The target is a TrfB transcriptional repressor protein domain-containing protein from Variovorax.

Target sequence: MTRSEFNALSKRARLRATLSRDAAYMVLVGGVRPGIAAREVGTTPQALTNTLRKLRDAMKESTAHSRTHAAADHHVGS

Starting nanobody, numbered sequentially along the chain: QVQLVESGGGLVQAGGSLRLSCAASGFTVSDSYLYWYRQAPGKEREWVAAIRDSDSDTEYADSVKGRFTISRDNAKNTVYLQMNSLKPEDTAVYYCYVLNRRLYWGQGTQVTVSA

Backbone model:
């Protein structure tokens, strides 16, 4: 993923400018392992996991093929 | 081949000002997320400031808001931290960090604020 794509996705997911968002950038743009990314920027693994989940859910909102896409915001069952 | 060289640290009295510089090579500062971190003796490293996709996309730690300003000069490929109204608790080694695909950092520059 490019830096510009990450910024657009982060805005769509309404992420605040935080260290966990920057660690997610390292993972998704930089290909860094999550545990390493969290440690390097100074956030917790849990905060990074939550941030990555929000970004993944935002990416899936535009996909229309599987019935597994619905949720509270992102999945309703199937 | 990413290199970061911090400078501008020193001894200053409380209430004084310093400007830290971070000269970068091996990447373009305008295309990167850039940070200042600091570490006081015996303490964990603390994030201070970030500048991300635009010169207005800045963020600061609560302890430095209104006193510190991060900026960059794309022509000089250099990142700055303007530190005003310095306090003794700002005493630390200050590090410039670059996030391209990975996180890189320099050797640090010492800032000492005397009462």
């Amino acid at each position: 993923m490019t830096r510009s794509e990450f910024n657009a996705l982060s805005k769509r997911a309404r992420l605040r400018a935080t260290l966990s968002r920057d660690a997610a950038y390292m993972v998704l743009v930089g290909g860094v392992r999550p545990g390493i990314a969290a440690r390097e920027v100074g956030t917790t693994p849990q905060a990074l996991t939550n941030t990555l989940r929000k970004l993944r859910d935002a990416m899936k909102e535009s996909t229309a093929h599987s019935r597994t896409h619905a949720a509270a915001d992102h999945h309703v069952g199937s | 081949q990413v290199q970061l060289v911090e400078s501008g640290g020193g001894l200053v009295q409380a209430g004084g000002s310093l400007r830290l510089s971070c000269a970068a090579s091996g990447f373009t500062v305008s295309d990167s997320y850039l940070y200042w971190y600091r570490q006081a003796p015996g303490k964990e490293r603390e994030w201070v400031a970030a500048i991300r996709d635009s010169d207005s996309d800045t963020e600061y730690a609560d302890s430095v808001k209104g006193r510190f300003t991060i900026s960059r000069d794309n022509a000089k490929n250099t990142v700055y931290l303007q530190m005003n109204s310095l306090k003794p608790e700002d005493t630390a080694v200050y590090y410039c960090y670059v996030l391209n695909r990975r996180l890189y950092w320099g050797q640090g520059t010492q800032v000492t604020v005397s009462a």

All structures and binding outcomes here are predicted from models of the complex, not measured.

## Design 1

Problem: What does Asn100→Gln, in the binder's CDR3, do to the starting design?

Solution: It brings a large predicted gain, and this design becomes the template. Glutamine keeps the amide and adds a methylene, yet it only grazes target Tyr25, as asparagine did. Elsewhere, binder Tyr37 now rests against target Val41, while binder Tyr33 leaves target Arg3 and binder Asp53 loses its hydrogen bond to target Asn7. These shifts do not readily explain so large a gain.

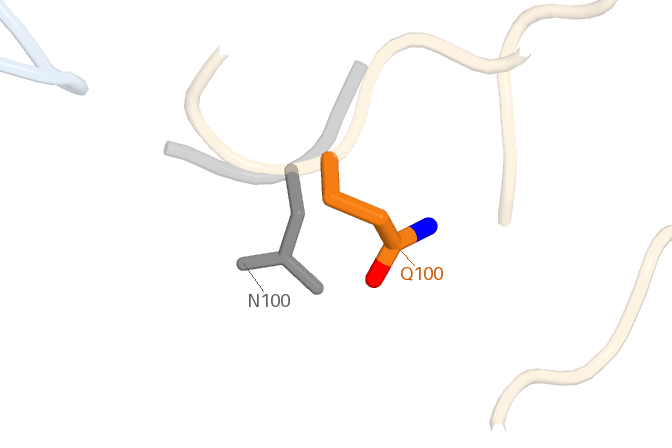
Asn100→Gln, with no target residue near enough to draw; close-ups show old side chains in gray, new ones in orange and target residues in blue. Only one of the repeated predictions is pictured each time, with dashes for its possible hydrogen bonds; only those that persist from model to model count as bonds in the text.

## Design 2

Problem: How does the template respond to Arg52→Ile/Gln100→Glu, in CDR2 and CDR3?

Solution: The predicted loss is large, and the binder has no reliable placement. In the template, Arg52 forms a salt bridge with target Asp22, hydrogen-bonds to the backbone of target Ala17 and lies along that loop, despite the like charge of target Arg21 nearby. Isoleucine can make neither polar bond. Glu100 also adds a negative charge near target Tyr25, so the effects cannot be separated.

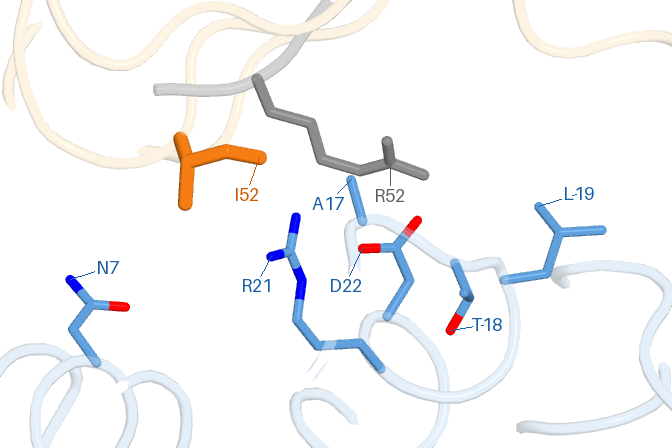
Arg52→Ile, with target Ala17, Thr18, Arg21 and Asp22.

## Design 3

Problem: What follows from Tyr33→Arg/Tyr35→Asn in CDR1?

Solution: This is a much poorer predicted binder, with an uncertain position on the target. Both tyrosines lay against target Asp22, and Tyr35 also hydrogen-bonded to it and covered target Leu19. Asparagine is probably too short for that double role, and Arg33 may be repelled by target Arg21. Either edit could be responsible.

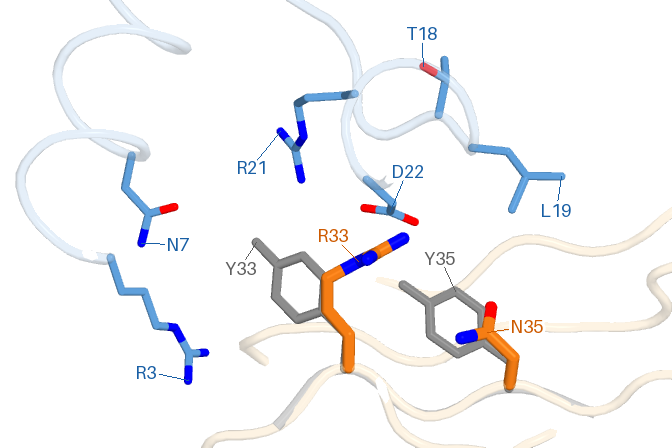
Tyr33→Arg/Tyr35→Asn laid onto the template's pose, with target Leu19, Arg21 and Asp22.

## Design 4

Problem: How does Arg52→Tyr/Thr58→Ile, both in CDR2, compare with the template?

Solution: A large predicted loss results, and no dependable complex emerges. Tyrosine can donate a hydrogen bond but lacks the charge that paired Arg52 with target Asp22. Thr58 had no consistent contact with the target, which casts suspicion on position 52, although an isoleucine at 58 could affect the loop's shape.

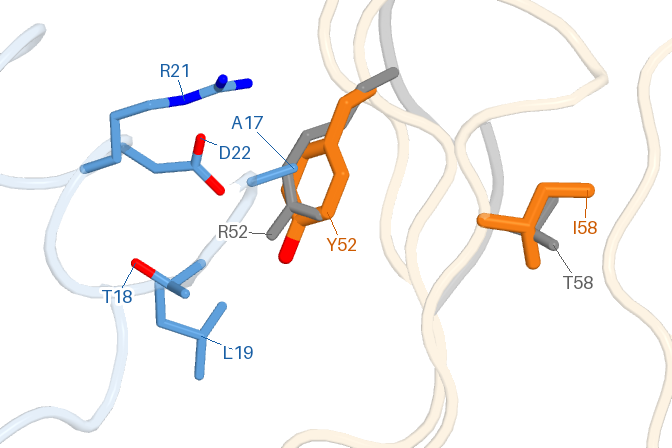
Arg52→Tyr/Thr58→Ile laid onto the template's pose, with target Ala17, Thr18 and Asp22.

## Design 5

Problem: What happens with Arg52→Ile/Tyr97→Phe, in CDR2 and CDR3?

Solution: Predicted binding falls sharply, and the binding mode is unresolved. Tyr97 only brushed target Glu40, and phenylalanine removes just its hydroxyl. Losing the bonds from Arg52 to target Asp22 and Ala17 looks the likelier cause, though the pair does not prove it.

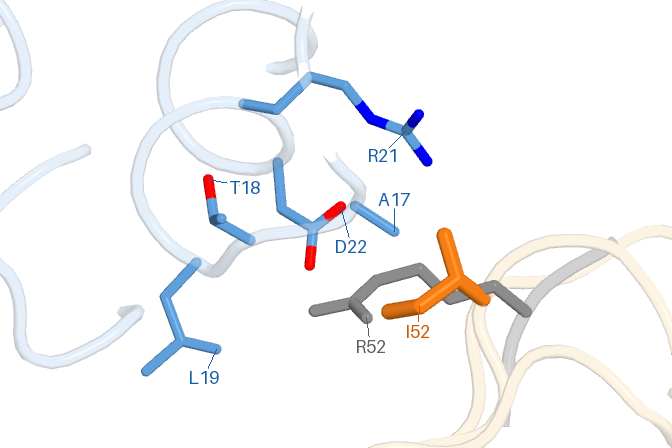
Arg52→Ile laid onto the template's pose, with target Ala17, Thr18 and Asp22.

## Design 6

Problem: What is the effect of Asp53→Glu/Glu59→Asp in CDR2?

Solution: This is a better predicted binder, and both edits pass into the template. Each keeps its negative charge and changes length by one methylene. Asp53 had a salt bridge with target Arg3, whereas Glu53 makes no lasting contact. Glu59 skimmed target Ala17 and Thr18, and Asp59 skims only Ala17. The contacts do not account for the gain, but they suggest that this salt bridge is dispensable.

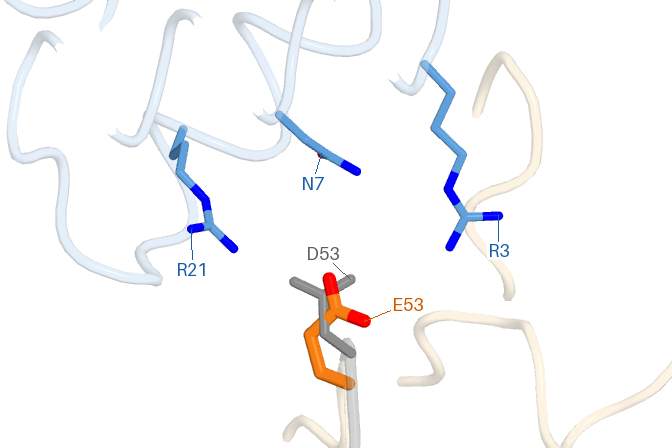
Asp53→Glu, with target Arg3, Asn7 and Arg21.

## Design 7

Problem: What does the single CDR1 edit Tyr35→His do?

Solution: It causes a large predicted loss and leaves the binder without a trustworthy position. Tyr35 lay against target Leu19 and hydrogen-bonded to target Asp22, both on a helix. Histidine is also aromatic and can form hydrogen bonds, but it is shorter and more polar. The site appears to need tyrosine's reach and nonpolar surface.

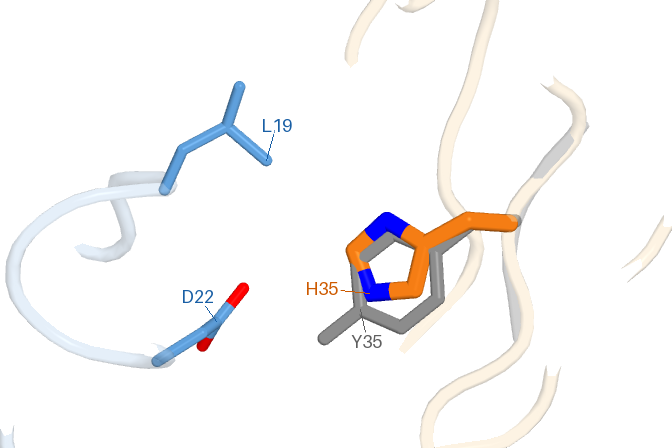
Tyr35→His laid onto the template's pose, with target Leu19 and Asp22.

## Design 8

Problem: How does Arg52→Ile fare on its own?

Solution: The design is a far poorer predicted binder and finds no clear docking position. This edit is therefore enough to produce a loss like those of designs 2 and 5. A short, branched hydrocarbon presumably cannot replace a long side chain whose polar tip serves both target Asp22 and the Ala17 backbone.

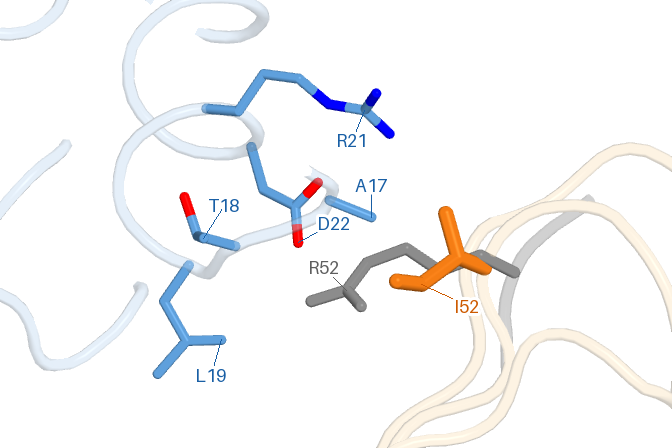
Arg52→Ile laid onto the template's pose, with target Ala17, Arg21 and Asp22.

## Design 9

Problem: What comes of Tyr33→Phe/Arg52→Ser, in CDR1 and CDR2?

Solution: The outcome is a large predicted loss, with no convincing fit to the target. Tyr33 had only glancing contact with target Arg21 and Asp22, and phenylalanine keeps its ring. Serine is polar but uncharged, and probably far too short to link target Ala17 and Asp22 as Arg52 did. Position 52 is the more plausible cause, though it is not isolated.

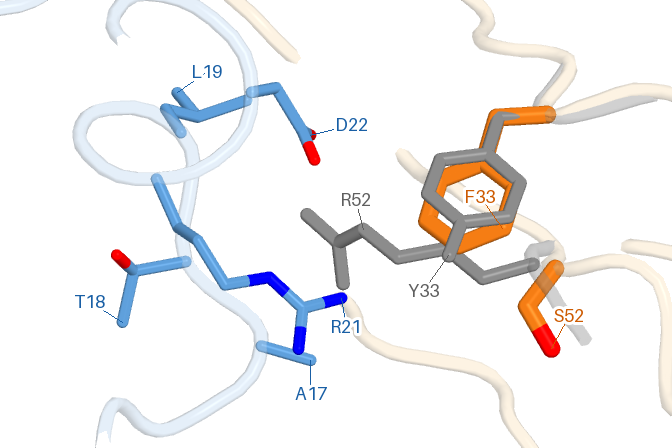
Tyr33→Phe/Arg52→Ser laid onto the template's pose, with target Ala17, Arg21 and Asp22.

## Design 10

Problem: How does Arg102→His in CDR3 change the prediction?

Solution: It gives a predicted loss, so the template keeps arginine. Arg102 formed a salt bridge with target Glu40. Histidine, shorter and mostly neutral, instead leans on target Val32 in a loop, and neighboring binder Leu103 loses contact with target Met26. The new contact apparently does not repay the lost charge pair and packing.

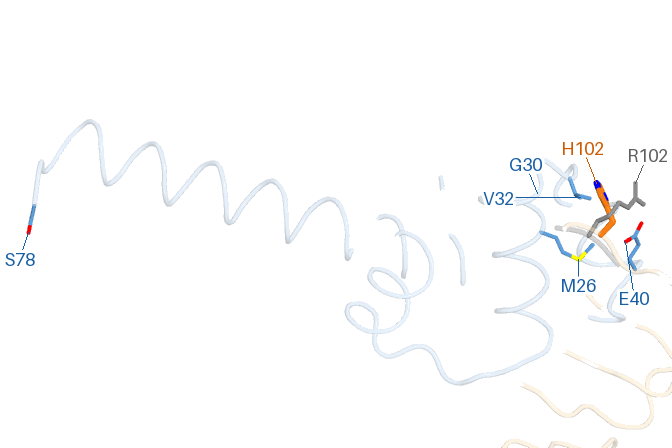
Arg102→His, with target Met26, Val32 and Glu40.

## Design 11

Problem: What do the adjacent CDR3 edits Leu99→Gln/Gln100→Asn do?

Solution: Together they make a much poorer predicted binder that cannot be placed with confidence. Leu99 nestled against target Asp22, Tyr25 and Met26, along one face of a helix. Glutamine brings a polar amide to this largely nonpolar patch. However, Asn100 also reverses the large gain of design 1, so both edits may contribute.

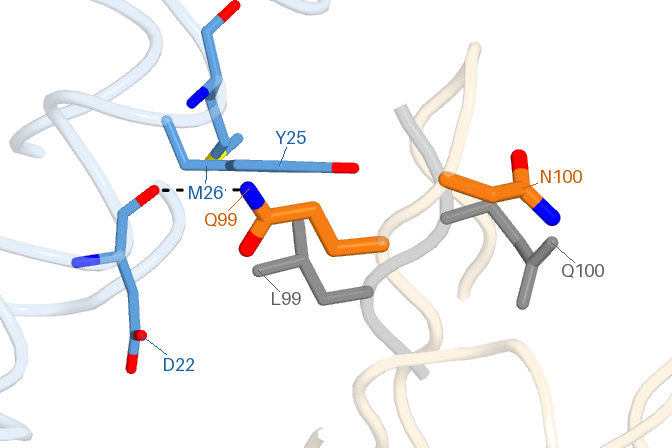
Leu99→Gln/Gln100→Asn, with target Asp22, Tyr25 and Met26.

## Design 12

Problem: Where does Tyr97→Ser/Leu103→Phe, in CDR3, leave the design?

Solution: It yields a predicted gain, and the template takes both edits. Neither residue at 97 holds a steady contact with the target. Phe103 meets target Met26, Glu40 and Val41, as leucine did, and its larger ring may fill that space more fully. Binder Trp105 gains a hydrogen bond to target Glu40, while binder Arg45 loses one to the backbone of target Arg39. Neither edit can take sole credit.

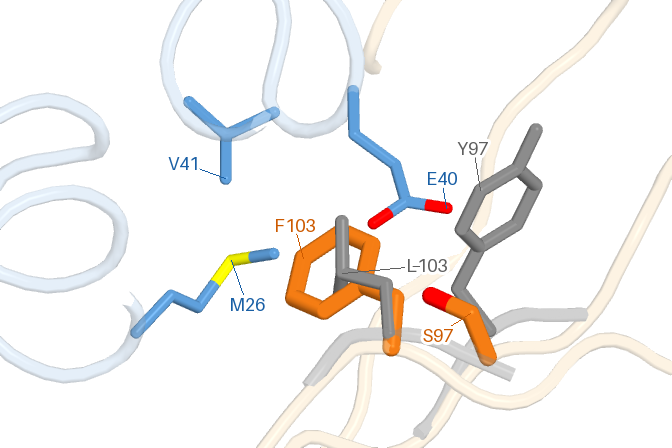
Tyr97→Ser/Leu103→Phe, with target Met26, Glu40 and Val41.

## Design 13

Problem: With Ser97 and Phe103 in the template, what does Arg52→Ile do?

Solution: The predicted loss is again large, and the complex is poorly defined. Arg52 still bonded to target Asp22 and the Ala17 backbone and lay against Thr18. The revised CDR3 does not seem to compensate for their removal.

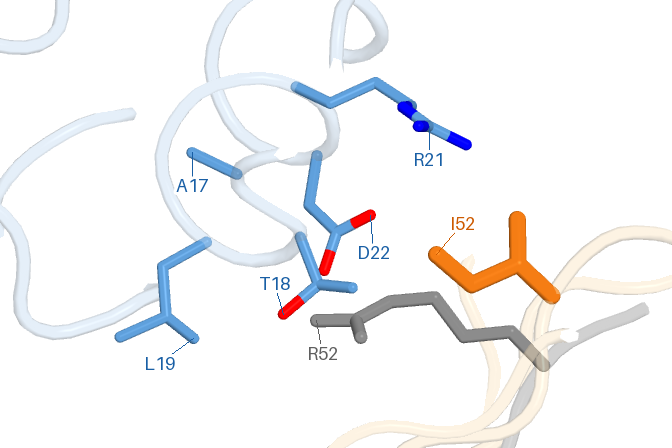
Arg52→Ile, with target Ala17, Thr18 and Asp22.

## Design 14

Problem: How does the template take Leu99→His/Phe103→Pro in CDR3?

Solution: Predicted binding drops steeply, with no credible arrangement of the two proteins. Leu99 and Phe103 both pressed on target Met26, the first also covering target Tyr25 and the second Val41. Histidine is more polar than leucine, while proline removes the aromatic ring and constrains the backbone. Either could spoil this hydrophobic cluster.

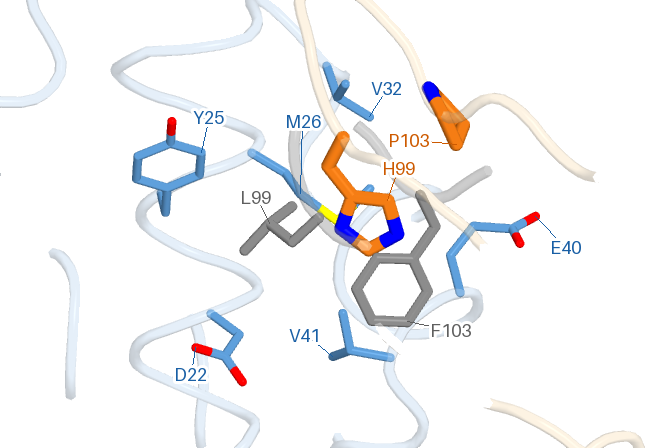
Leu99→His/Phe103→Pro, with target Tyr25, Met26 and Val41.

## Design 15

Problem: What is the result of Arg52→Tyr/Phe103→Leu, in CDR2 and CDR3?

Solution: This is a poorer predicted binder, although it keeps a defined position. Tyr52 contacts target Ala17 and hydrogen-bonds to target Asp22, but the salt bridge and backbone bond are gone. Leu103 retains phenylalanine's partners, binder Trp105 loses its hydrogen bond to target Glu40, and binder Tyr33 settles against target Arg21. Both edits may share the loss. Tyrosine seems at best a partial substitute for arginine, and one that depends on the surrounding sequence, given the larger loss in design 4.

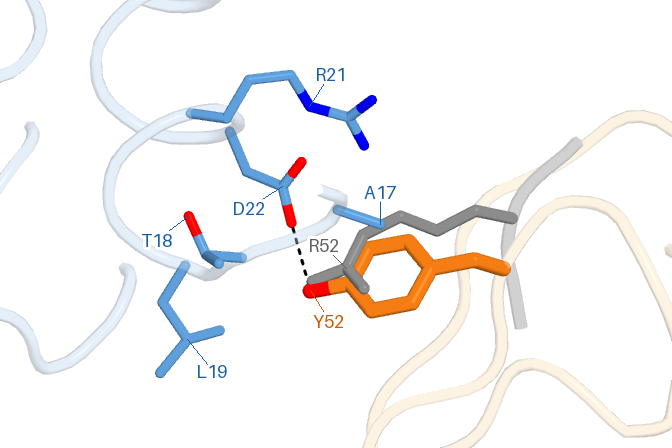
Arg52→Tyr, with target Ala17, Arg21 and Asp22.

## Design 16

Problem: What does Tyr35→Leu/Leu99→Thr, in CDR1 and CDR3, bring?

Solution: It brings a large predicted loss, and the binder's location becomes uncertain. Leucine at 35 might still reach target Leu19 but cannot hydrogen-bond to target Asp22. Threonine at 99 offers less nonpolar surface to target Tyr25 and Met26. Both original residues also touched Asp22, and their shares of the loss are unknown.

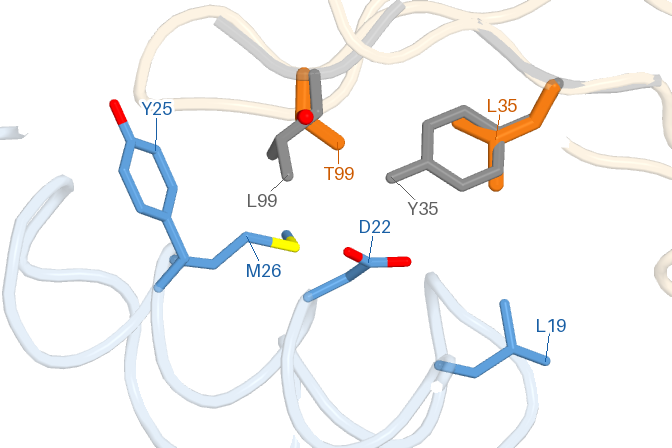
Tyr35→Leu/Leu99→Thr laid onto the template's pose, with target Leu19, Asp22, Tyr25 and Met26.

## Design 17

Problem: How does Tyr35→Asp in CDR1 compare with the template?

Solution: It is a far poorer predicted binder, lacking any well-supported placement. Aspartate removes the ring that covered target Leu19 and puts a negative charge near target Asp22, where tyrosine made a hydrogen bond. Repulsion may contribute, but histidine also lost heavily, so the missing tyrosine is probably explanation enough.

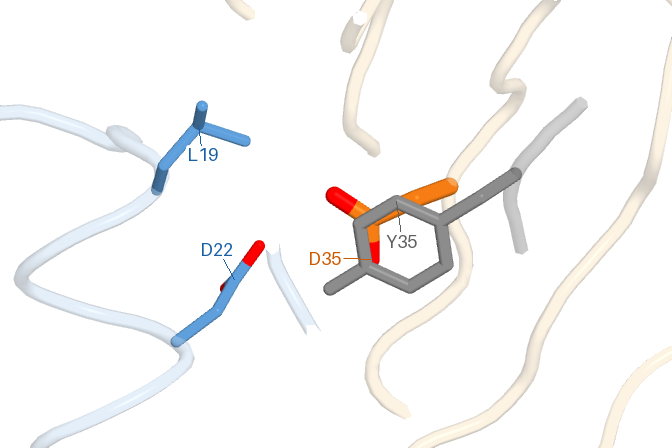
Tyr35→Asp, with target Leu19 and Asp22.

## Design 18

Problem: What happens with Glu53→Asp/Phe103→Ser, in CDR2 and CDR3?

Solution: There is a large predicted loss. Neither acid at 53 makes a consistent contact with the target. Ser103 only grazes target Met26 and Glu40 and no longer reaches Val41, and binder Arg102 loses its salt bridge with Glu40. This suggests that bulk at 103 both fills the site and positions its neighbor, although Asp53 also undoes part of design 6.

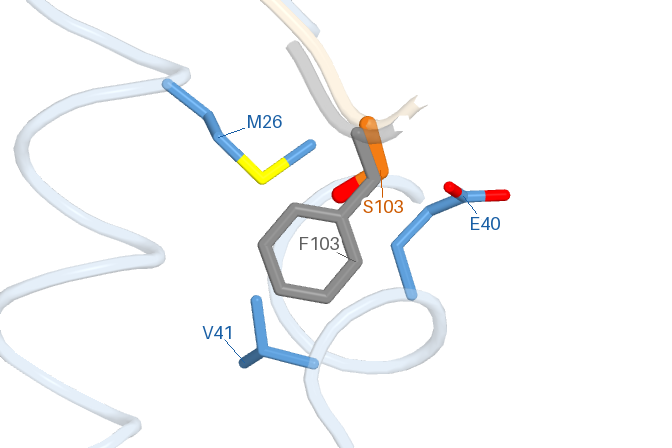
Phe103→Ser, with target Met26, Glu40 and Val41.

## Design 19

Problem: What is the effect of Arg52→Ile/Leu99→Met, in CDR2 and CDR3?

Solution: A large predicted loss follows, with no dependable binding mode. Methionine keeps a hydrophobic side chain where Leu99 met target Tyr25 and Met26. But Ile52, unable to bond to target Asp22 or Ala17, already gave such a loss alone, so this design says little about Met99.

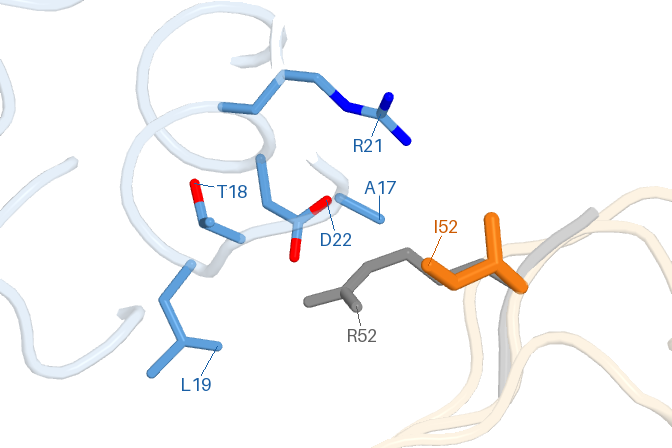
Arg52→Ile laid onto the template's pose, with target Ala17, Thr18 and Asp22.

## What the target wants

The best design is design 12, which carries Asp53→Glu/Glu59→Asp/Tyr97→Ser/Asn100→Gln/Leu103→Phe. It is a far better predicted binder than the start, and its interface is modeled with confidence.

Final sequence: QVQLVESGGGLVQAGGSLRLSCAASGFTVSDSYLYWYRQAPGKEREWVAAIRESDSDTDYADSVKGRFTISRDNAKNTVYLQMNSLKPEDTAVYYCSVLQRRFYWGQGTQVTVSA

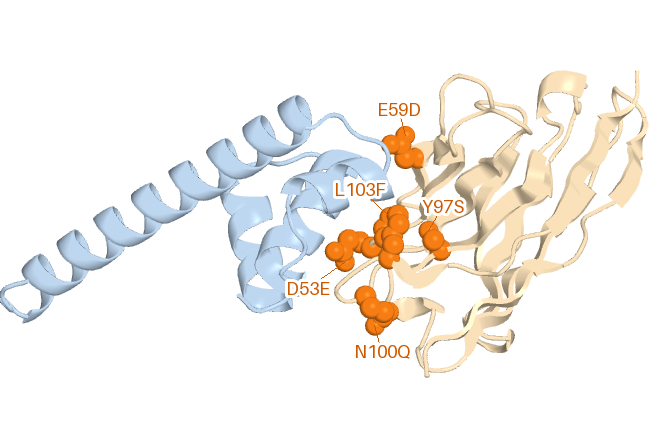
The whole final complex, with the target in pale blue, the binder in pale orange and the side chains that differ from the start as orange spheres.

Around target Asp22, the predictions favor two binder residues. Arg52 supplies a long, positive side chain that pairs with the acid and bonds to the Ala17 backbone. Tyr35 supplies a hydrogen bond to the same acid and a ring against target Leu19. Every design that replaced either one lost ground.

Around target Met26, they favor hydrophobic bulk: leucine at binder position 99, facing target Tyr25, and a large nonpolar residue at 103, facing target Val41. The best design has phenylalanine there, though evidence for both positions comes only from combined edits. Target Glu40 is best served by a positive Arg102, with binder Trp105 adding a hydrogen bond.

Binder Asp31 bonds through backbone to target Arg3, and binder Tyr37 and Arg101 bond to the backbones of target Val41 and Val29. Binder Trp47 also covers target Leu19. None of these binder positions was varied. The predictions also favor Gln100, and Glu53 together with Asp59, for reasons the contacts do not reveal.

The changes they disfavor are shortening or neutralizing Arg52 or Arg102, replacing Tyr35 with a smaller side chain, and, more tentatively, putting a polar residue at 99 or serine or proline at 103.